Biochemist: The starting design is a 64-residue minibinder against a TetR family transcriptional regulator.

The target sequence is: MIRVPAKSKQPLRRAKERAVRYGKEHKQATRQRIIEAAGRRFKRDGIDGSGISTLMTDAGLTNGAFYTHFTSKDDLVATAVSDQLQAQNARIVAQAAPGRAGLEQIVRRYLSAQHRDSSDDGCPSAALLDEIRRCTDPTKQAYTDGVLMVIDGIAARLAPDDPLSARTKALGAYAMMAGTLQLSRALTDRQLADELLEQGIHNALALLGVEHGHSSPGM

The binder starts as: MNKYEVFYEMAKAFLDHIKDDAEALKQFIKVYKTLRDYYPPDSKLRLKYSVAYDLAKELLKKLQ

Modelled complex:
């Protein structure tokens, strides 16, 4: 009387469902390979500098396989921007503790030397922002949606009783962090780049009101 | 991974921190209801917040 198969012909139905699931999972896995290869190539060579043939070679696929998954390069660009922001949000924001302790984790993870040094695989905001502003409206919408996800995560930790009231402060802190990371990647002086990251952490935490040491506003 | 699965895994990871804390879950539910209702019904962000809201409500129900 424990749950025995409740449906007739369950073994046959399970076999059909497994076959459909396998085909869907294989196509999704291939599509994800293309998205990830494209994300790395875009950050390395720019969006305009990356053609479909090159992107498919990076993924180990033919050009014909591209049109199985995407309608155009612009479609792939929008998808890659969205997926990279979701991945960054998952790694940095979603896994952080709730509340103000989580804010410090978010800032330190974002402004880390590891994140600076993995520019091929880092945040699209710090790597691609100038190019994204010149992209199609669907790509800019994908970027906006991804950034709002990060912003809302910060805002909810900053003002849990009224997260909408904290969105502008969260956006300002995010903008400061993205700009700090972007600049730190362009510096050839590694010590200066490290000092900039540390100062950026201090500045972002002070803006968010999370500084255990000091921000010295107005010093 | 599709959008639903991504948002579910993100929600699960965060909620694991508070899954045994009924007051934290109640506060989370209040926050995410506000965020969910702010975004249009067909937006990806509405989906994200709806998934997290639903999961948090199920976790709270299990505690009570």
């Amino acid at each position: 009387m424990i749950r025995v198969p409740a449906k007739s012909k369950q073994p046959l139905r399970r076999a059909k469902e497994r076959a459909v699931r396998y085909g869907k999972e294989h196509k999704q896995a291939t599509r994800q390979r293309i998205i990830e290869a494209a994300g790395r190539r875009f950050k390395r060579d720019g969006i305009d500098g990356s053609g479909i043939s090159t992107l498919m070679t990076d993924a180990g696929l033919t050009n014909g396989a591209f049109y199985t998954h995407f309608t155009s390069k612009d479609d792939l660009v929008a998808t890659a921007v969205s997926d990279q922001l979701q991945a960054q949000n998952a790694r940095i924001v979603a896994q952080a503790a709730p509340g103000r302790a989580g804010l410090e984790q978010i800032v330190r993870r974002y402004l880390s030397a590891q994140h600076r040094d993995s520019s091929d695989d880092g945040c699209p905001s710090a790597a691609l922002l100038d190019e994204i502003r010149r992209c199609t409206d669907p790509t800019k919408q994908a970027y906006t949606d991804g950034v709002l996800m990060v912003i809302d995560g910060i805002a909810a930790r900053l003002a849990p009783d009224d997260p909408l009231s904290a969105r502008t402060k969260a956006l300002g802190a995010y903008a400061m962090m993205a700009g700090t990371l972007q600049l730190s990647r362009a510096l050839t002086d590694r010590q200066l780049a490290d000092e900039l990251l540390e100062q950026g952490i201090h500045n972002a935490l002070a803006l968010l009101g999370v500084e255990h040491g000091h921000s010295s506003p107005g010093m | 991974m599709n959008k639903y699965e991504v948002f579910y895994e993100m929600a699960k990871a965060f909620l694991d921190h508070i899954k045994d804390d009924a007051e934290a879950l109640k506060q989370f539910i209040k926050v995410y209801k506000t965020l969910r209702d702010y975004y249009p019904p067909d937006s990806k962000l509405r989906l994200k917040y709806s998934v997290a809201y639903d999961l948090a409500k199920e976790l709270l129900k299990k505690l009570q």

How does it sit on the target?

Structural biologist: The structures and binding changes here are all computed, not measured. Three binder helices meet the target. On the first, Met10, Phe14 and Ile18 lie along the target's stretch from Asn89 to Pro98. The second covers the target's loop around Pro160 and Leu164, and the third rests against its Leu148 and Met149. Three binder tyrosines supply hydrogen bonds: Tyr38 to target Arg167, Tyr49 to target Asp152, and Tyr39 to both. This is our initial baseline, the best design so far, on which each mutant is built.

Biochemist: Does binding rise with asparagine in place of the binder's Tyr49?

Structural biologist: No, it is predicted to fall. Tyr49, on helix 3, lies against target Asp152 as well as hydrogen bonding to it, and the mutant has no reliable placement. Asparagine can form hydrogen bonds, but is probably too short to do the same job.

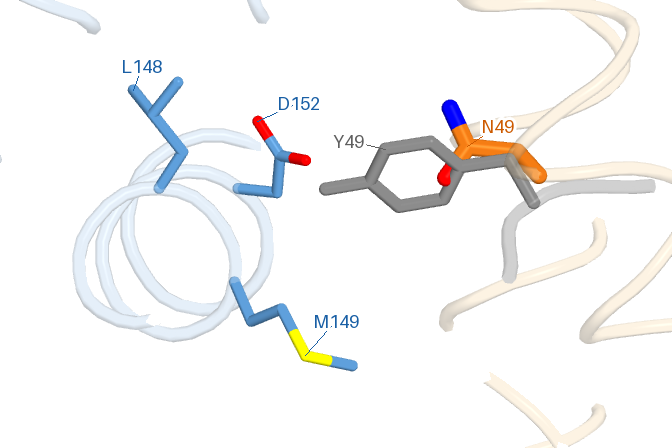
Asparagine (orange) in place of Tyr49 (gray), with target Leu148, Met149 and Asp152 in blue. Only one of the repeated predictions is pictured each time, with dashes for its possible hydrogen bonds; the discussion ignores those that don't recur across predictions.

Biochemist: How does the mutant with arginine in place of Leu35 and methionine in place of Tyr38 compare with the baseline?

Structural biologist: Its predicted affinity falls short. On helix 2, Leu35 touches target Asp152 and Pro163, while Tyr38 meets target Leu164 and Arg167. The new contacts are uncertain. Methionine lacks the hydroxyl, and arginine puts a charge where a nonpolar side chain fits, so either could be responsible.

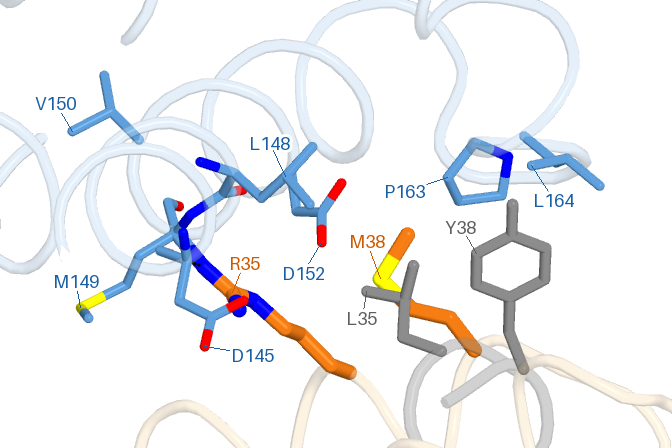
Arginine in place of Leu35 and methionine in place of Tyr38, with target residues including Asp152, Pro163 and Leu164.

Biochemist: Briefly, how does arginine in place of Tyr49 change binding?

Structural biologist: It erodes predicted binding. A positive charge beside target Asp152 sounds attractive, but no dependable pose emerges. Taken with the asparagine result, this suggests that the ring's shape matters along with its polar tip.

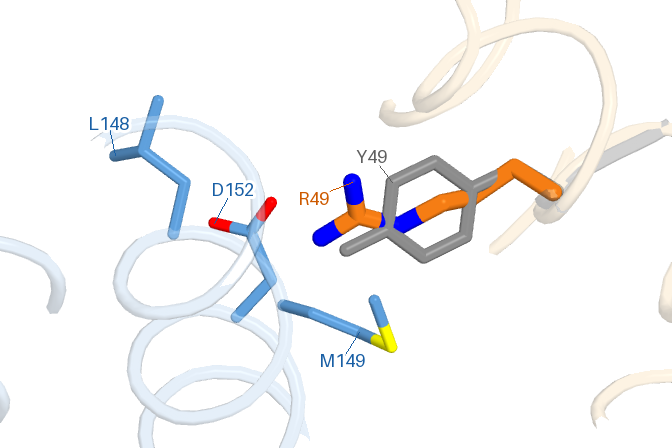
Arginine in place of Tyr49, overlaid on the baseline pose near target Leu148, Met149 and Asp152.

Biochemist: Would methionine in place of Phe14, with glutamate in place of Tyr49, be a step backward or forward?

Structural biologist: Backward, as modelled binding worsens. The binder gives up the Phe14 ring against target Ala94, and glutamate may be repelled by target Asp152. With two replacements and no settled pose, I cannot divide the blame.

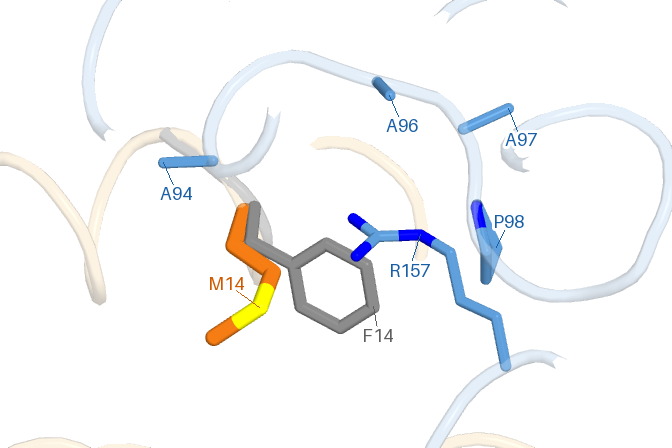
Methionine in place of Phe14, overlaid on the baseline pose near target Ala94, Pro98 and Arg157.

Biochemist: Is leucine in place of Phe14, with asparagine in place of Val31, an upgrade?

Structural biologist: No, a predicted downgrade. Phe14 and Val31 make nonpolar contacts with target Ala94 and Pro160, respectively. Leucine is smaller than phenylalanine, and asparagine is a polar partner for a proline ring. Both patches might loosen, though the mutant's position is unresolved.

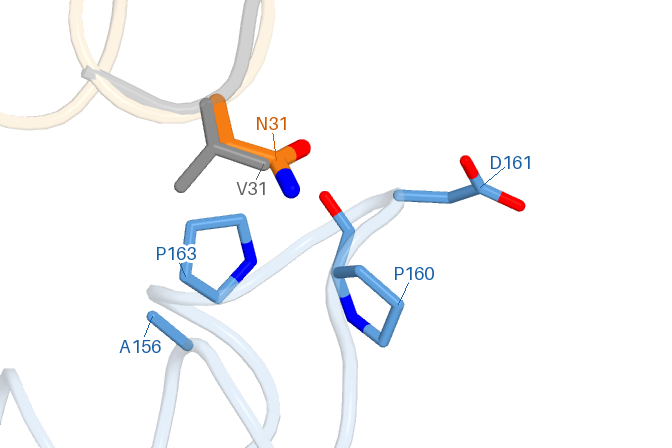
Asparagine in place of Val31, overlaid on the baseline pose near target Ala156, Pro160 and Pro163.

Biochemist: Does binding rise with glutamate in place of His17 and aspartate in place of Tyr38?

Structural biologist: No, computed binding falls. His17, on helix 1, only grazes target Gln95, whereas Tyr38 engages target Leu164 and Arg167. Aspartate could attract the arginine but has no ring to cover the leucine. That is a plausible cause, although there is no firm pose and Glu17 may contribute.

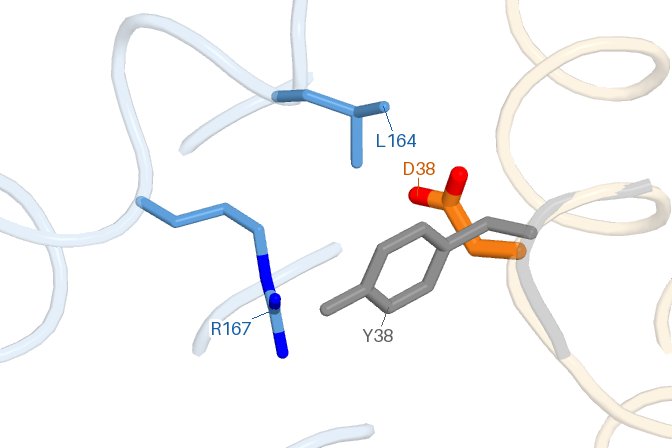
Aspartate in place of Tyr38, overlaid on the baseline pose near target Leu164 and Arg167.

Biochemist: How does glutamate in place of Ala24, with leucine in place of Lys44, compare with the baseline?

Structural biologist: It is predicted to outperform it by a wide margin. Position 24, on helix 2, makes no lasting target contact either way. On helix 3, Lys44 merely brushes target Ser82, but Leu44 settles against target Asp145 and Met149, whose greasy side chain suits leucine. Elsewhere, binder Gln27 gains a hydrogen bond to the backbone of target Pro160, and binder Tyr39 now presses against target Asp152. Leucine is the likelier cause, though it is not isolated. Both replacements enter the baseline.

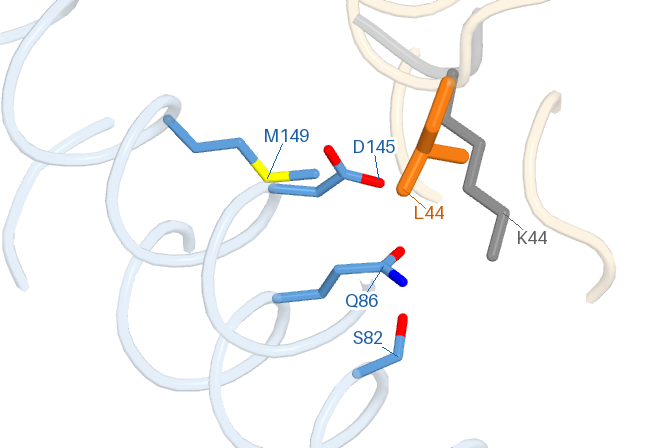
Leucine in place of Lys44, with target Ser82, Gln86, Asp145 and Met149.

Biochemist: What does leucine in place of Ala13, with aspartate in place of Tyr39, do to binding?

Structural biologist: It sharply erodes predicted binding, leaving no trustworthy pose. Ala13, on helix 1, scarcely reaches target Ala94 and Gln95. Tyr39, in the loop after helix 2, bridges target Asp152 and Arg167. Aspartate would probably break that bridge and bring two negative charges together, though Leu13 may also matter.

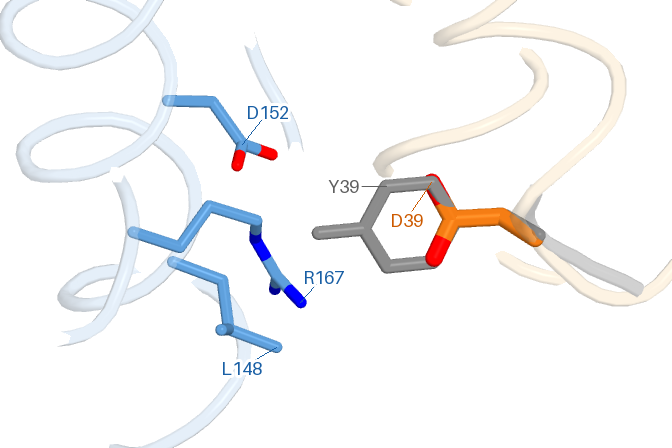
Aspartate in place of Tyr39, overlaid on the baseline pose near target Leu148, Asp152 and Arg167.

Biochemist: Would serine in place of Thr34, with histidine in place of Tyr39, move the binder forward or backward?

Structural biologist: A long way backward in predicted binding. Thr34, on helix 2, rests on target Pro163 and Leu164, and serine lacks its methyl group. Histidine keeps a ring at position 39 but may not reach both target Asp152 and Arg167. The mutant cannot be placed well enough to check either idea.

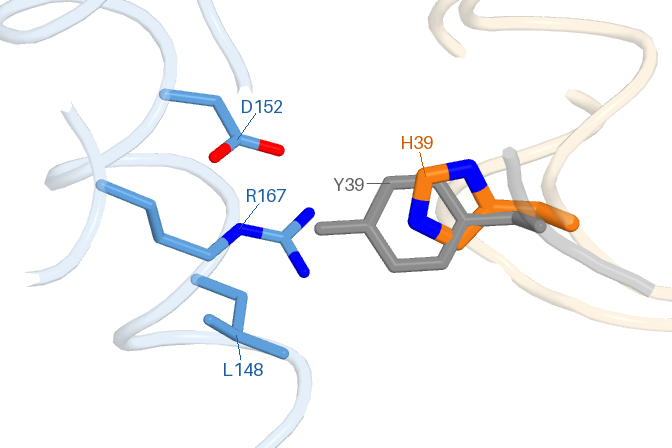
Histidine in place of Tyr39, with target Leu148, Asp152 and Arg167.

Biochemist: Is isoleucine in place of Thr34 an upgrade?

Structural biologist: No, it is modelled as a downgrade. Isoleucine keeps the contacts with target Pro163 and Leu164, and binder Lys30 even gains a salt bridge to target Asp161. The contacts do not explain the loss.

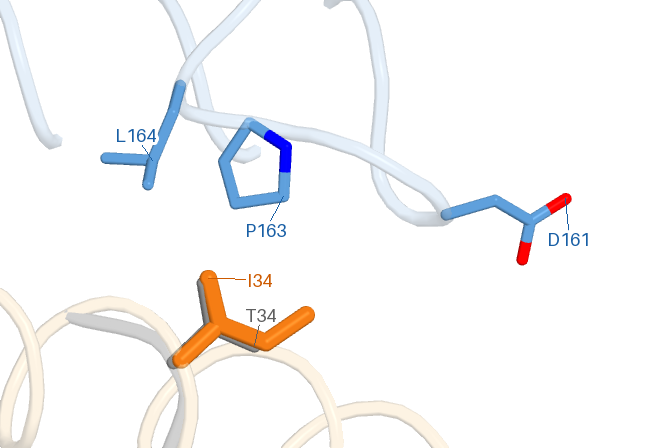
Isoleucine in place of Thr34, with target Asp161, Pro163 and Leu164.

Biochemist: Does binding rise when isoleucine in place of Thr34 comes with glutamate in place of Leu44?

Structural biologist: No, it is expected to fall. Ile34 and the Lys30 salt bridge behave as before. Glu44 gives up leucine's fit against target Asp145 and Met149, and only skims target Gln86 and Met149. An acid probably suits that patch poorly, but Ile34 is unfavorable alone, so glutamate's share is unclear.

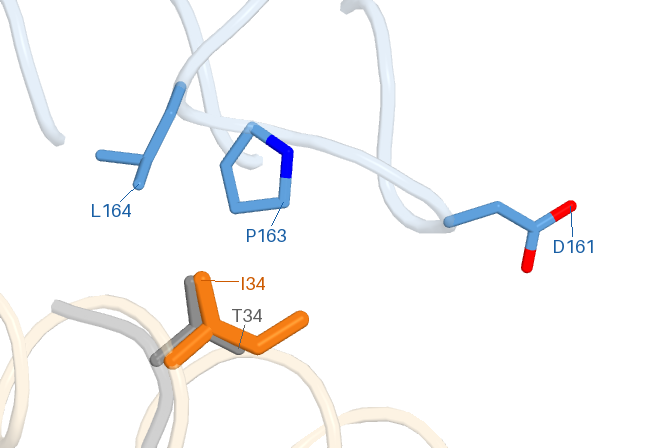
Isoleucine in place of Thr34 in the double mutant, with target Asp161, Pro163 and Leu164.

Biochemist: How does tyrosine in place of Thr34, with lysine in place of Leu45, measure up to the baseline?

Structural biologist: It falls far short in computed affinity, with no clear bound arrangement. Leu45, on helix 3, nestles against target Leu148 and Met149, where burying a charge should be costly. Tyrosine might also crowd target Pro163 and Leu164.

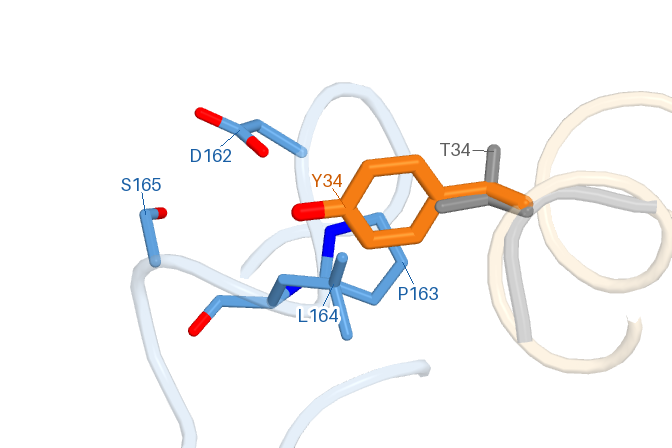
Tyrosine in place of Thr34, overlaid on the baseline pose near target Asp162, Pro163, Leu164 and Ser165.

Biochemist: How do leucine in place of Tyr38 and arginine in place of Lys48 change binding?

Structural biologist: They weaken it in the prediction. Arg48, on helix 3, touches target Met149 just as lysine does. Leu38 still meets target Leu164 but loses both the packing and the hydrogen bond with target Arg167. Binder Thr34 also comes away from target Pro163 and Leu164, and binder Tyr39 stops leaning on target Asp152. That points toward position 38 without isolating it.

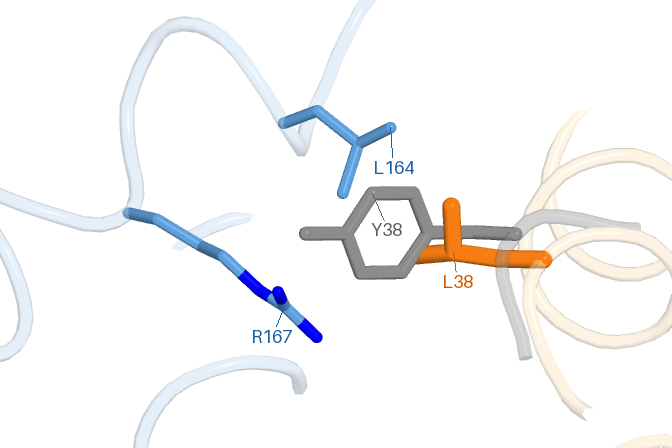
Leucine in place of Tyr38, with target Leu164 and Arg167.

Biochemist: Would histidine in place of Ala13, with lysine in place of Tyr39, be a step backward or forward?

Structural biologist: Backward, with much worse predicted binding and no convincing pose. Ala13 has little contact to lose, though histidine adds bulk there. Lysine might pair with target Asp152, but would likely repel target Arg167, whereas tyrosine's neutral hydroxyl can bond to both.

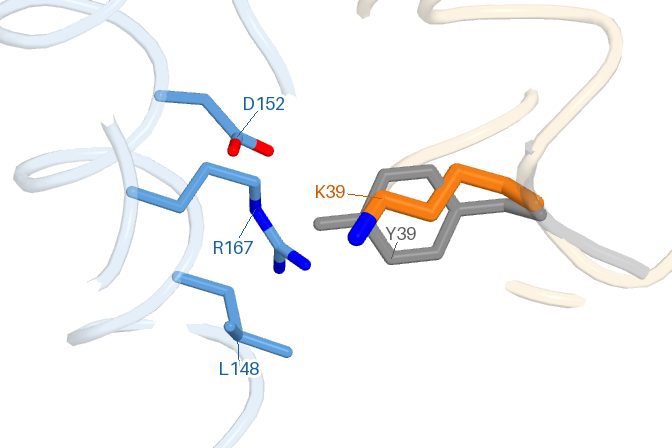
Lysine in place of Tyr39, overlaid on the baseline pose near target Leu148, Asp152 and Arg167.

Biochemist: Is asparagine in place of Lys3, with isoleucine in place of Ala13, an upgrade?

Structural biologist: Yes, a predicted upgrade. On helix 1, Lys3 hardly meets target Ser82 and Gln86, while the amide of Asn3 hydrogen bonds to that glutamine. Ile13 extends far enough to rest on target Gln95, and binder Leu45 adds contact with target Asp145. Either replacement may help, and both join the baseline. Position 13 evidently accepts some bulk, which casts more suspicion on losing Tyr39 in the earlier pairs.

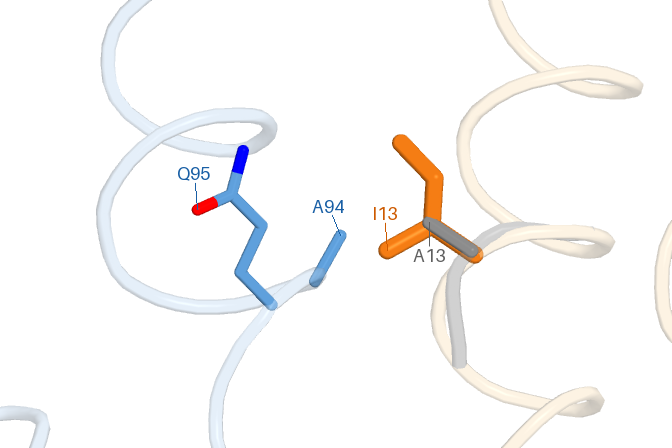
Isoleucine in place of Ala13, with target Ala94 and Gln95.

Biochemist: Does binding rise with tryptophan in place of Phe28?

Structural biologist: Yes, predicted binding rises. Phe28, on helix 2, has no consistent contact, but the larger indole reaches target Pro98, Ala156 and Arg157, apparently filling a gap. Binder Phe14 gains packing against target Ala94, and binder His17 settles on target Ala96 and hydrogen bonds to its backbone. In exchange, binder Val31 loses contact with target Ala156 and Pro163. The tryptophan is kept.

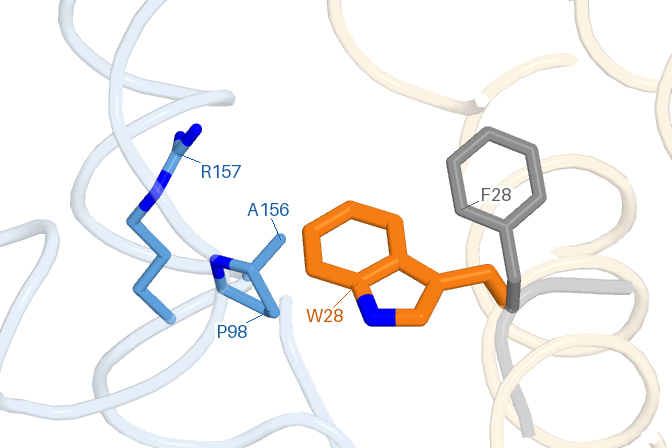
Tryptophan in place of Phe28, with target Pro98, Ala156 and Arg157.

Biochemist: Which design comes out best overall?

Structural biologist: The one carrying Asn3, Ile13, Glu24, Trp28 and Leu44, which is predicted to bind far better than the start and has a confidently modelled interface.

Its sequence is: MNNYEVFYEMAKIFLDHIKDDAEELKQWIKVYKTLRDYYPPDSLLRLKYSVAYDLAKELLKKLQ

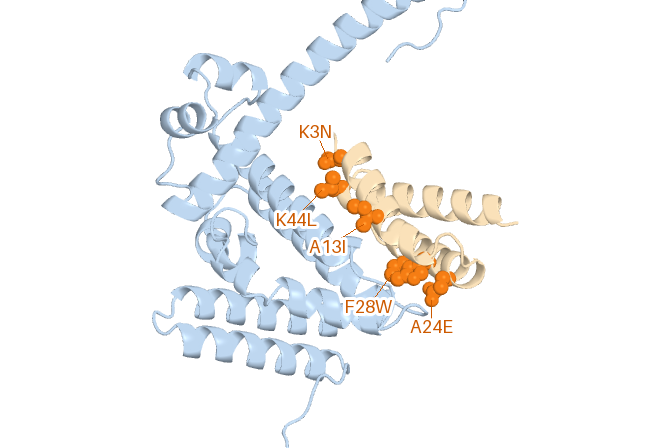
The final complex, with the target pale blue, the binder pale orange and side chains that differ from the start as orange spheres.

Biochemist: So what does this target want from a binder?

Structural biologist: The predictions favor tyrosines at binder positions 38, 39 and 49, offering both rings and hydroxyls to target Asp152 and Arg167. Beside them, they favor leucines at 44 and 45 over the target's Met149 patch. Tryptophan at 28, the only gain traced to a single replacement, spans target Pro98, Ala156 and Arg157. Along helix 1, the favored pair is a small amide at 3, facing target Gln86, and a branched nonpolar side chain at 13, facing target Gln95. Glu24 comes along with no evident interface role.

The predictions argue against shortening or charging the three tyrosines, even when the charge looks complementary, and against isoleucine in place of Thr34. More tentatively, since the evidence comes from paired replacements, they favor keeping the ring of Phe14 and avoiding polar or charged side chains at binder positions 31, 35, 44 and 45.